The target is a STAS/SEC14 domain-containing protein from Reyranella sp., possibly a single domain of it. Its binding site is a largely hydrophobic groove, walled by helices, floored by strands and edged with polar and charged residues. The binder is an 82-residue minibinder with two helices.

Target sequence: MPLHWTVDSKERLVITIADGDITRDEAESYIAAVNGAGTHTYRKLFDGSRGDTRMTSEDMLALGVQIRKWQAAGGSNPGPIAVVVPPDKAELLSRVLGILATADRPMRVFSESEPARRWIDSLPK

Starting binder sequence: NKKKRKELEEELERLKRELQLLQDEVIFTLIMYVVFHKGDDGGDDDEEEEEEKFKKYMRDKMKEIQKVKEKIIRVERELAKL

Predicted complex (target, then binder):
Amino acid sequence: MPLHWTVDSKERLVITIADGDITRDEAESYIAAVNGAGTHTYRKLFDGSRGDTRMTSEDMLALGVQIRKWQAAGGSNPGPIAVVVPPDKAELLSRVLGILATADRPMRVFSESEPARRWIDSLPK
Amino acid sequence: NKKKRKELEEELERLKRELQLLQDEVIFTLIMYVVFHKGDDGGDDDEEEEEEKFKKYMRDKMKEIQKVKEKIIRVERELAKL
Repeated sequence: MPLHWTVDSKERLVITIADGDITRDEAESYIAAVNGAGTHTYRKLFDGSRGDTRMTSEDMLALGVQIRKWQAAGGSNPGPIAVVVPPDKAELLSRVLGILATADRPMRVFSESEPARRWIDSLPK
Repeated sequence: NKKKRKELEEELERLKRELQLLQDEVIFTLIMYVVFHKGDDGGDDDEEEEEEKFKKYMRDKMKEIQKVKEKIIRVERELAKL
């Protein structure tokens, strides 16, 4: 399965690993499962460094709209996010996330999973 | 007046929540596009078309975000007058 995740309710942490070709159906199922588990305010580590997709821009835009709808139903402040990406994409994504991020939600981009894990572990549960 | 202040504070909270949801939508969509989308499938017309669709999405969403930010500023100014 290209998309693998774990939910740790004691640590209030969701870890997601993308490894291989992710379909729209898999992404929709993942988002529904994470939201259904009541993890909106959990800390999140998303490692997409080995992920890939054949989804179109229209598919990705539709997923973004679905995320907005599910988060609206959740009603709470979303938790911090660490994102692991291939090194050649890290600088660009860091700049854009810095522009878009709110002061209330820490977000950081990493090129390696170990620093990402250390950072997310240092944040309040 | 206390009733007007309460109404404006509730509207401000609604607008700030709307802004956060818009920003989260855009951030997640951008992450999926930048991280997962293979841009090296040969550099043909289909790749340029996908890039233009994404650029249009970003322009439209940044306009939407700006409109909500402007509404927040107006409500904050009204609260400051009370």

All structures and binding effects below, however plausible, are computed rather than measured. Each variant is built on the current lead, initially the starting binder, and compared with it. Residues belong to the binder unless marked as the target's.

## Variant 1

With Val35 to Ala and Glu50 to Gln in place, predicted binding rises sharply. Ala35, on the first helix, still touches target Val85 but loses a backbone hydrogen bond to target Lys89. Gln50, on the second, keeps the hydrogen bonds to target Ser57 and adds contact with target Thr56. Removing a negative charge near target Glu58 may help, though neither replacement is tested alone. This variant becomes the current lead.

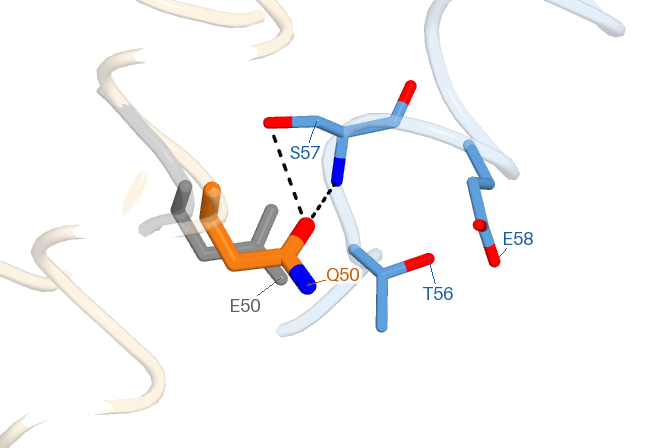
Glu50 to Gln beside target Thr56, Ser57 and Glu58, with the old side chain gray, the new one orange and target residues blue. Each close-up shows one of several predicted models, with close polar atoms joined by dashes; the text goes by what most predictions agree on, which may be fewer bonds.

## Variant 2

Gln20 to Val, Phe28 to Leu and Ile31 to Val are expected to weaken binding. Val20 gains neighbors in a target loop, but Leu28 only grazes target Ile67, Ile81 and Met107, and Val31 pulls back from target Val83. The smaller side chains probably underfill the groove. The lead stands.

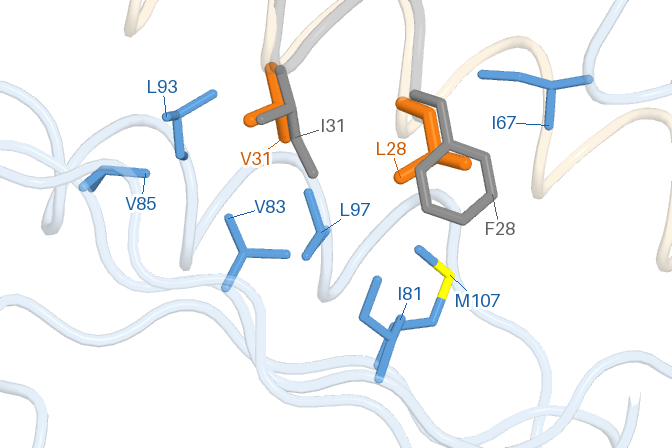
Phe28 to Leu and Ile31 to Val near target Ile67, Ile81, Val83 and Met107.

## Variant 3

The variant with Arg17 to Phe, Met32 to Arg and Tyr33 to Leu is predicted to bind far worse and is dropped. It has no reliable pose, so its contacts are unknown. In the lead, Arg17 hydrogen-bonds to the target backbone, while Met32 and Tyr33 rest against target Met60. Burying a charge at position 32 is a plausible cause.

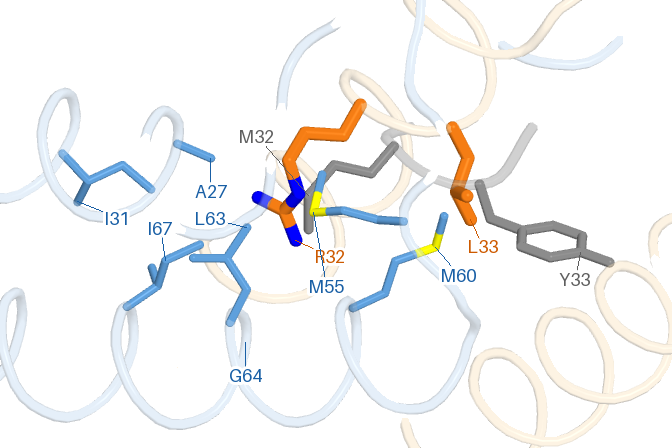
Met32 to Arg and Tyr33 to Leu near target Met55, Met60 and Leu63.

## Variant 4

With Asp24 to Ala, Val34 to Ala and Phe54 to Met, the binder's modelled hold is stronger. Ala24 trades a salt bridge with target Arg105 for contact with target Ile67, while Ala34 withdraws from target Leu93. Met54 settles against target Ser57, Met60 and Leu61, where Phe54 made little contact, perhaps because a flexible chain follows this helix better. All three are carried into the new lead.

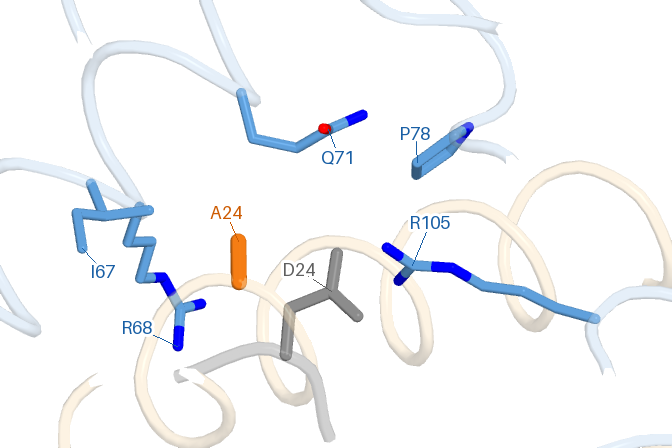
Asp24 to Ala near target Ile67, Gln71 and Arg105.

## Variant 5

For Gln20 to His, Phe36 to Leu and Tyr57 to Phe, the computed result is a gain over the current lead. His20 gives up a hydrogen bond to target Asn77 but lies against target Gln71, Asn77 and Pro78. Leu36 no longer reaches target Ile22 and Phe46, yet it and Lys38 gain backbone hydrogen bonds with target Thr53, suggesting a better-seated helix end. Phe57 retains contact with target Leu61. This variant takes the lead.

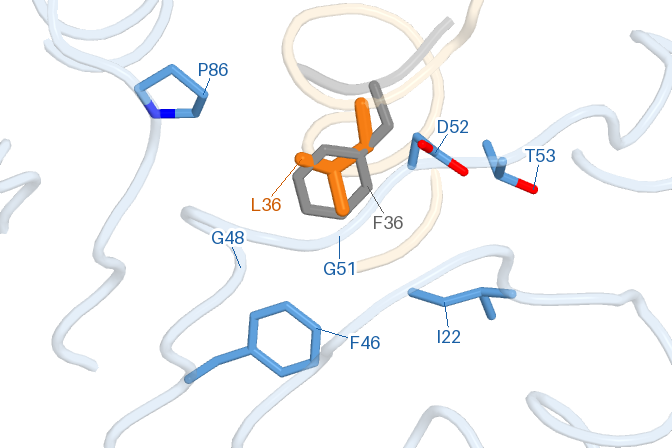
Phe36 to Leu near target Phe46, Gly48, Gly51, Asp52 and Thr53.

## Variant 6

With Ala34 to Trp, Leu36 to Thr and Gln50 to Leu, the predicted grip loosens greatly. Trp34 adds packing against target Lys89, Leu92 and Leu93, but the short Thr36 loses its backbone bond to target Thr53 and the neighboring loop contacts. Leu50 touches target Ser57 without hydrogen bonding. These losses may outweigh the added surface, and the lead is kept.

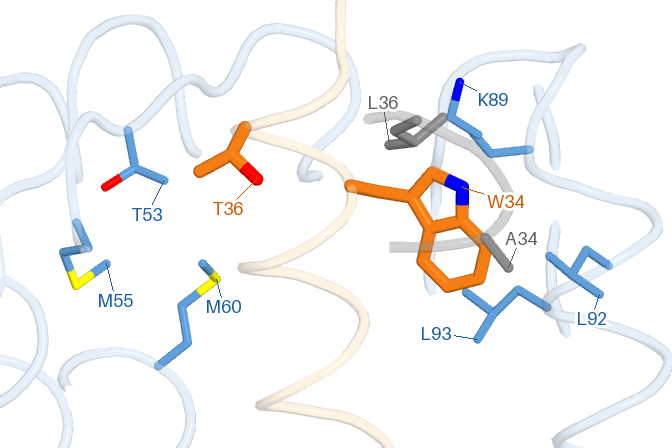
Leu36 to Thr and Ala34 to Trp near target Thr53, Lys89, Leu92 and Leu93, with the old binder overlaid on the new pose.

## Variant 7

With Leu22 to Glu, Phe28 to Asp and Gln50 to Asn in place, predicted binding falls steeply. The pose shifts. Glu22 and Asp28 form salt bridges with target Arg68 and Arg105, respectively, and Asn50 hydrogen-bonds to target Ser57. However, position 28 loses target Ala27 and Phe46, and ion pairs probably cannot repay the loss of a buried ring. None is retained.

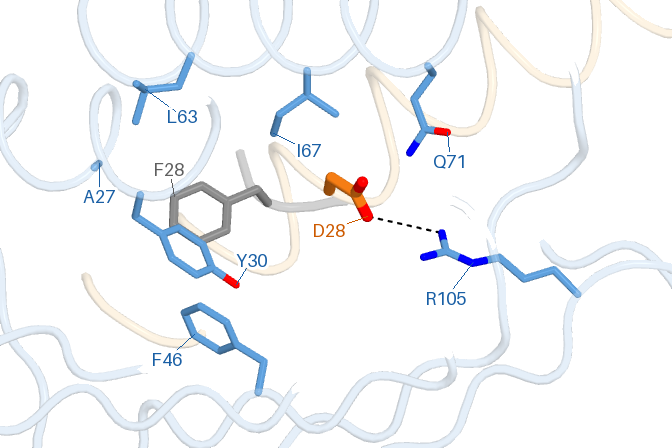
Phe28 to Asp near target Ala27, Phe46, Ile67 and Arg105.

## Variant 8

Ala24 to Ile, Glu51 to Gln and Lys61 to Arg are expected to weaken binding greatly. Ile24 adds contact with target Pro78, but Ile27 and Phe28 lose contacts within the groove, so its bulk may prop the helix up. Gln51 makes no lasting contact, and Arg61 leaves a positive charge beside target Arg68. The lead is unchanged.

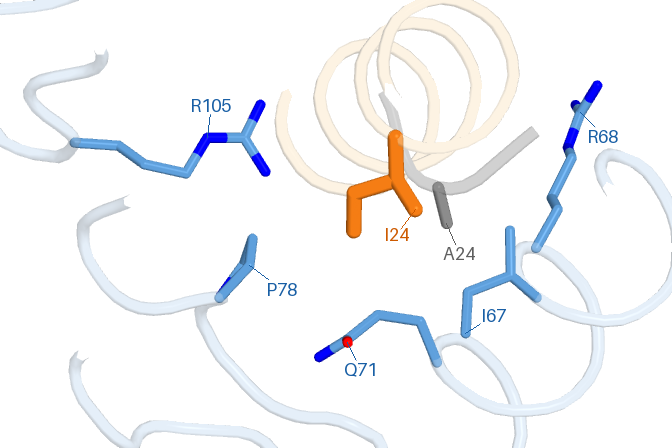
Ala24 to Ile near target Ile67, Gln71 and Pro78.

## Variant 9

The variant with Leu22 to Phe, Tyr33 to Asn and Leu36 to Val is predicted to bind worse and is set aside. Phe22 still only brushes target Arg68, and Asn33 still meets target Met60. Val36 loses the loop packing and the backbone bond to target Thr53. As with threonine, a short, beta-branched side chain appears to fit poorly here.

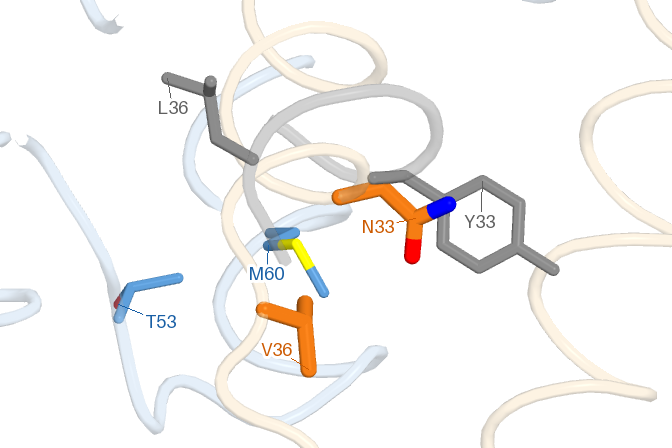
Leu36 to Val and Tyr33 to Asn near target Thr53 and Met60, with the old binder overlaid on the new pose.

## Variant 10

With Gln23 to Ala and Ala24 to Asp, the modelled hold is weaker. Ala23 cannot make glutamine's hydrogen bonds to target Arg105 and the backbone of target Leu100. Asp24 restores its salt bridge with target Arg105, but loses target Ile67, while Ile27 and Phe28 shed groove contacts. The salt bridge seems insufficient compensation, and the lead stays.

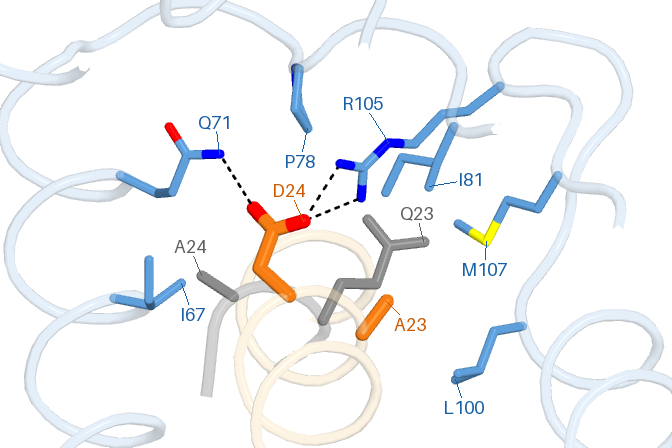
Ala24 to Asp and Gln23 to Ala near target Ile67, Gln71, Leu100 and Arg105.

## Variant 11

For Leu22 to Phe, Glu25 to Gln and Glu51 to Asp, the computed result is a large loss relative to the current lead. Positions 22 and 51 remain marginal to the interface. Gln25 reduces the salt bridge with target Arg68 to a hydrogen bond, which suggests that this charge pairing matters, although Met32 also loses contacts. The variant is discarded.

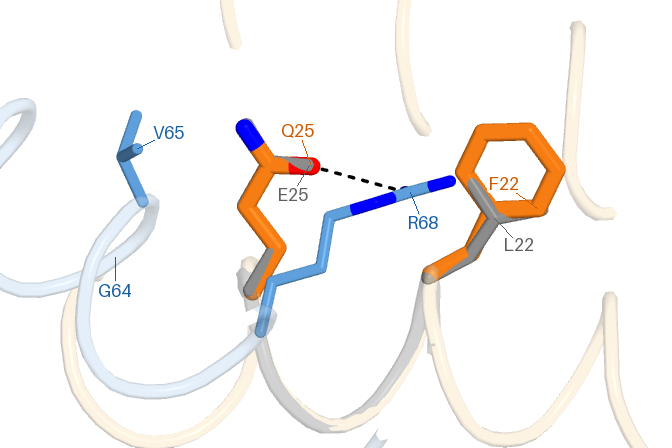
Glu25 to Gln and Leu22 to Phe near target Gly64, Val65 and Arg68.

## Variant 12

With Leu21 to Ala, Gln23 to Arg and Met54 to Tyr, the predicted grip loosens markedly. Ala21 keeps the same neighbors with less surface to offer. Arg23 loses the hydrogen bond to target Arg105, which may now repel it. Tyr54 loses target Met60 and Leu61, echoing the poor contact of the original phenylalanine. The lead remains.

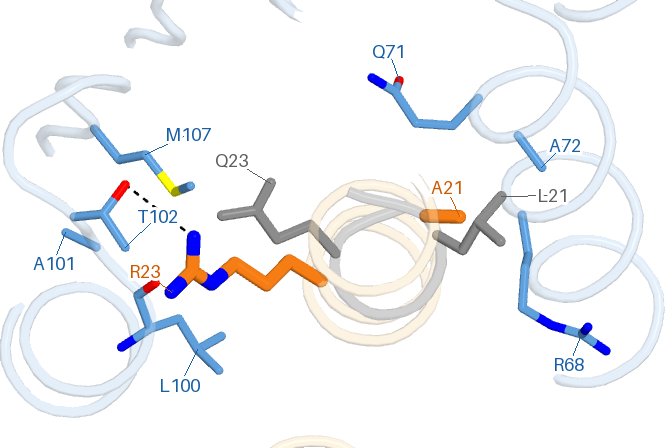
Leu21 to Ala and Gln23 to Arg near target Arg68, Gln71, Ala72 and Leu100.

## Variant 13

With Leu21 to Trp, Phe28 to Met and Thr29 to Ile in place, predicted binding drops sharply. Trp21 adds a hydrogen bond to the backbone of target Gln71. Ile29 gains packing but loses threonine's hydrogen bond to the backbone of target Met60. Met28 loses target Ala27 and Phe46, again suggesting that this pocket prefers a ring. None is carried forward.

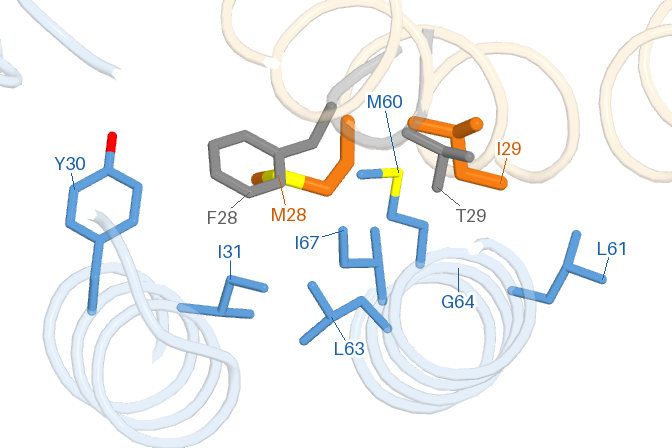
Phe28 to Met and Thr29 to Ile near target Ile31, Met60, Leu61 and Ile67.

## Variant 14

Ala35 to Glu, Met54 to Gln and Lys69 to Glu are expected to weaken binding substantially. Glu35 leaves target Val85 for the loop that Leu36 contacts in the lead, suggesting a rearranged helix end. Polar Gln54 loses most of methionine's packing, and Glu69 cannot donate lysine's hydrogen bonds to the backbone of target Ile99 and Ala101. The lead is retained.

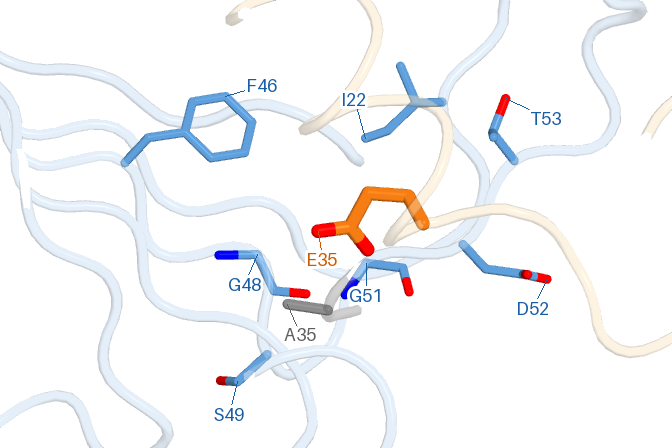
Ala35 to Glu near target Gly48, Gly51, Asp52 and Thr53, with the old binder overlaid on the new pose.

## Variant 15

The variant with Ile27 to Tyr, Thr29 to Phe and Leu30 to Phe is predicted to bind far worse and is dropped. Tyr27 keeps target Ile81 but loses target Leu100 and Met107. Phe29 forfeits the hydrogen bond to target Met60, and Phe30 gains no new partners. Three added rings probably crowd the groove.

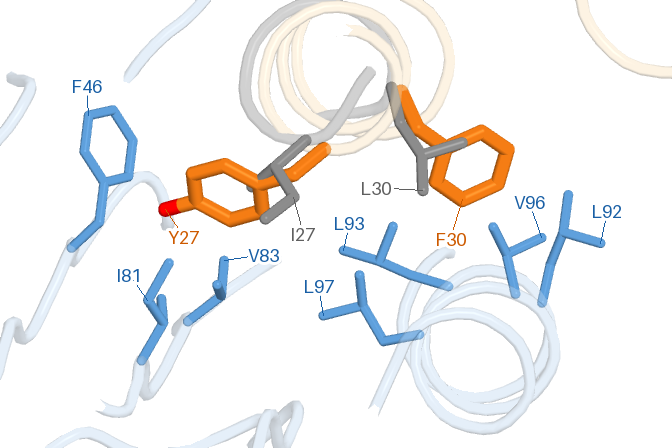
Ile27 to Tyr and Leu30 to Phe near target Ile81, Leu93 and Val96.

## Variant 16

With Leu21 to Val, Leu30 to Phe and Met32 to Arg, the modelled hold is far weaker. No dependable pose emerges. In the lead, Met32 nestles among target Ile22, Phe46, Thr53, Met55 and Met60, a poor environment for a charge. Arg32 is common to both variants without a reliable pose, making it the likeliest cause. The lead stands.

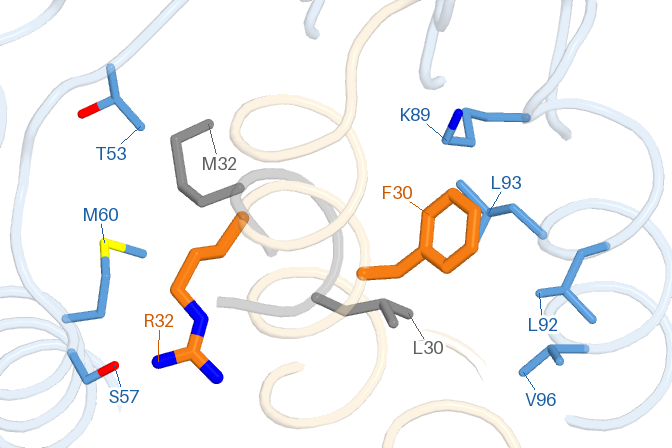
Met32 to Arg and Leu30 to Phe near target Thr53, Met60, Leu93 and Val96.

## Variant 17

For Leu30 to Met, Ala34 to Tyr and Leu36 to Met, the computed result is approximate parity with the current lead. Met30 preserves contact with target Leu93 and Val96, and Tyr34 reaches target Leu92. Met36 keeps the backbone bond to target Thr53 and extends to target Ile22 and Phe46, while Met32 loses the latter. Gains and losses may cancel, and the lead is kept.

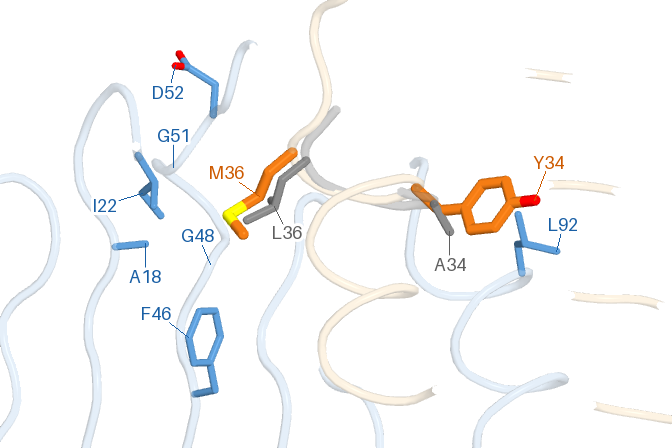
Leu36 to Met and Ala34 to Tyr near target Ile22, Phe46, Asp52 and Leu92.

## Variant 18

With Lys16 to Glu, Phe28 to Leu and Met54 to Val, the predicted grip loosens considerably. Glu16 loses the salt bridge with target Asp104. Leu28 retains only target Ile67, and Val54 only target Ser57, so both are probably too short for their sites. The lead does not change.

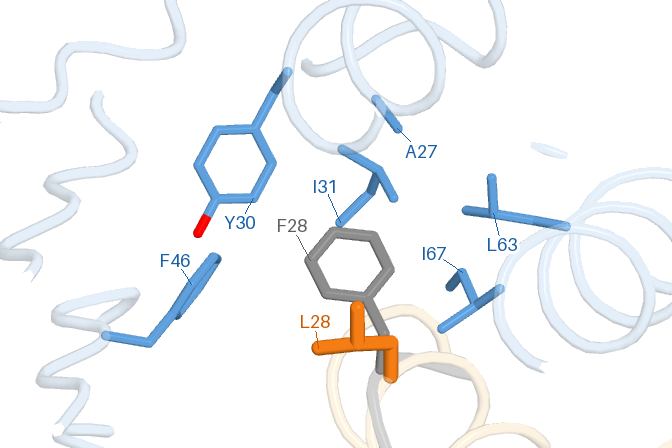
Phe28 to Leu near target Ala27, Phe46 and Ile67.

## The resulting design

The best design is variant 5, which has a confidently modelled interface and is predicted to bind far better than the start. It carries Gln20 to His, Asp24 to Ala, Val34 to Ala, Val35 to Ala, Phe36 to Leu, Glu50 to Gln, Phe54 to Met and Tyr57 to Phe.

Its sequence: NKKKRKELEEELERLKRELHLLQAEVIFTLIMYAALHKGDDGGDDDEEEQEEKMKKFMRDKMKEIQKVKEKIIRVERELAKL

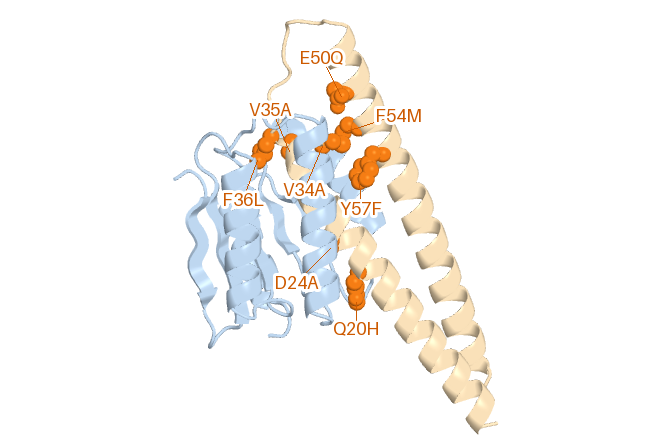
The whole final complex, with the target pale blue, the binder pale orange and side chains that differ from the start as orange spheres.

## What the target favors

Because replacements always come in groups, preferences at single positions are inferences. The predictions favor a first helix that fills the groove closely: an aromatic ring at 28, uncharged methionine at 32, and aliphatic side chains at 27, 30 and 31. Alanine suits 24 and 35. Leucine or methionine at 36 preserves backbone pairing with target Thr53, and flexible methionine at 54 covers target Met60 and Leu61.

Around this core, the predictions favor keeping Glu25 opposite target Arg68, Lys16 opposite target Asp104, and the hydrogen bonds of Gln23, Thr29, Gln50 and Lys69. They disfavor charges at 28 or 32, short beta-branched residues at 36, rings at 54, extra bulk at 24, 27, 29 or 30, and salt bridges gained at the expense of hydrophobic packing.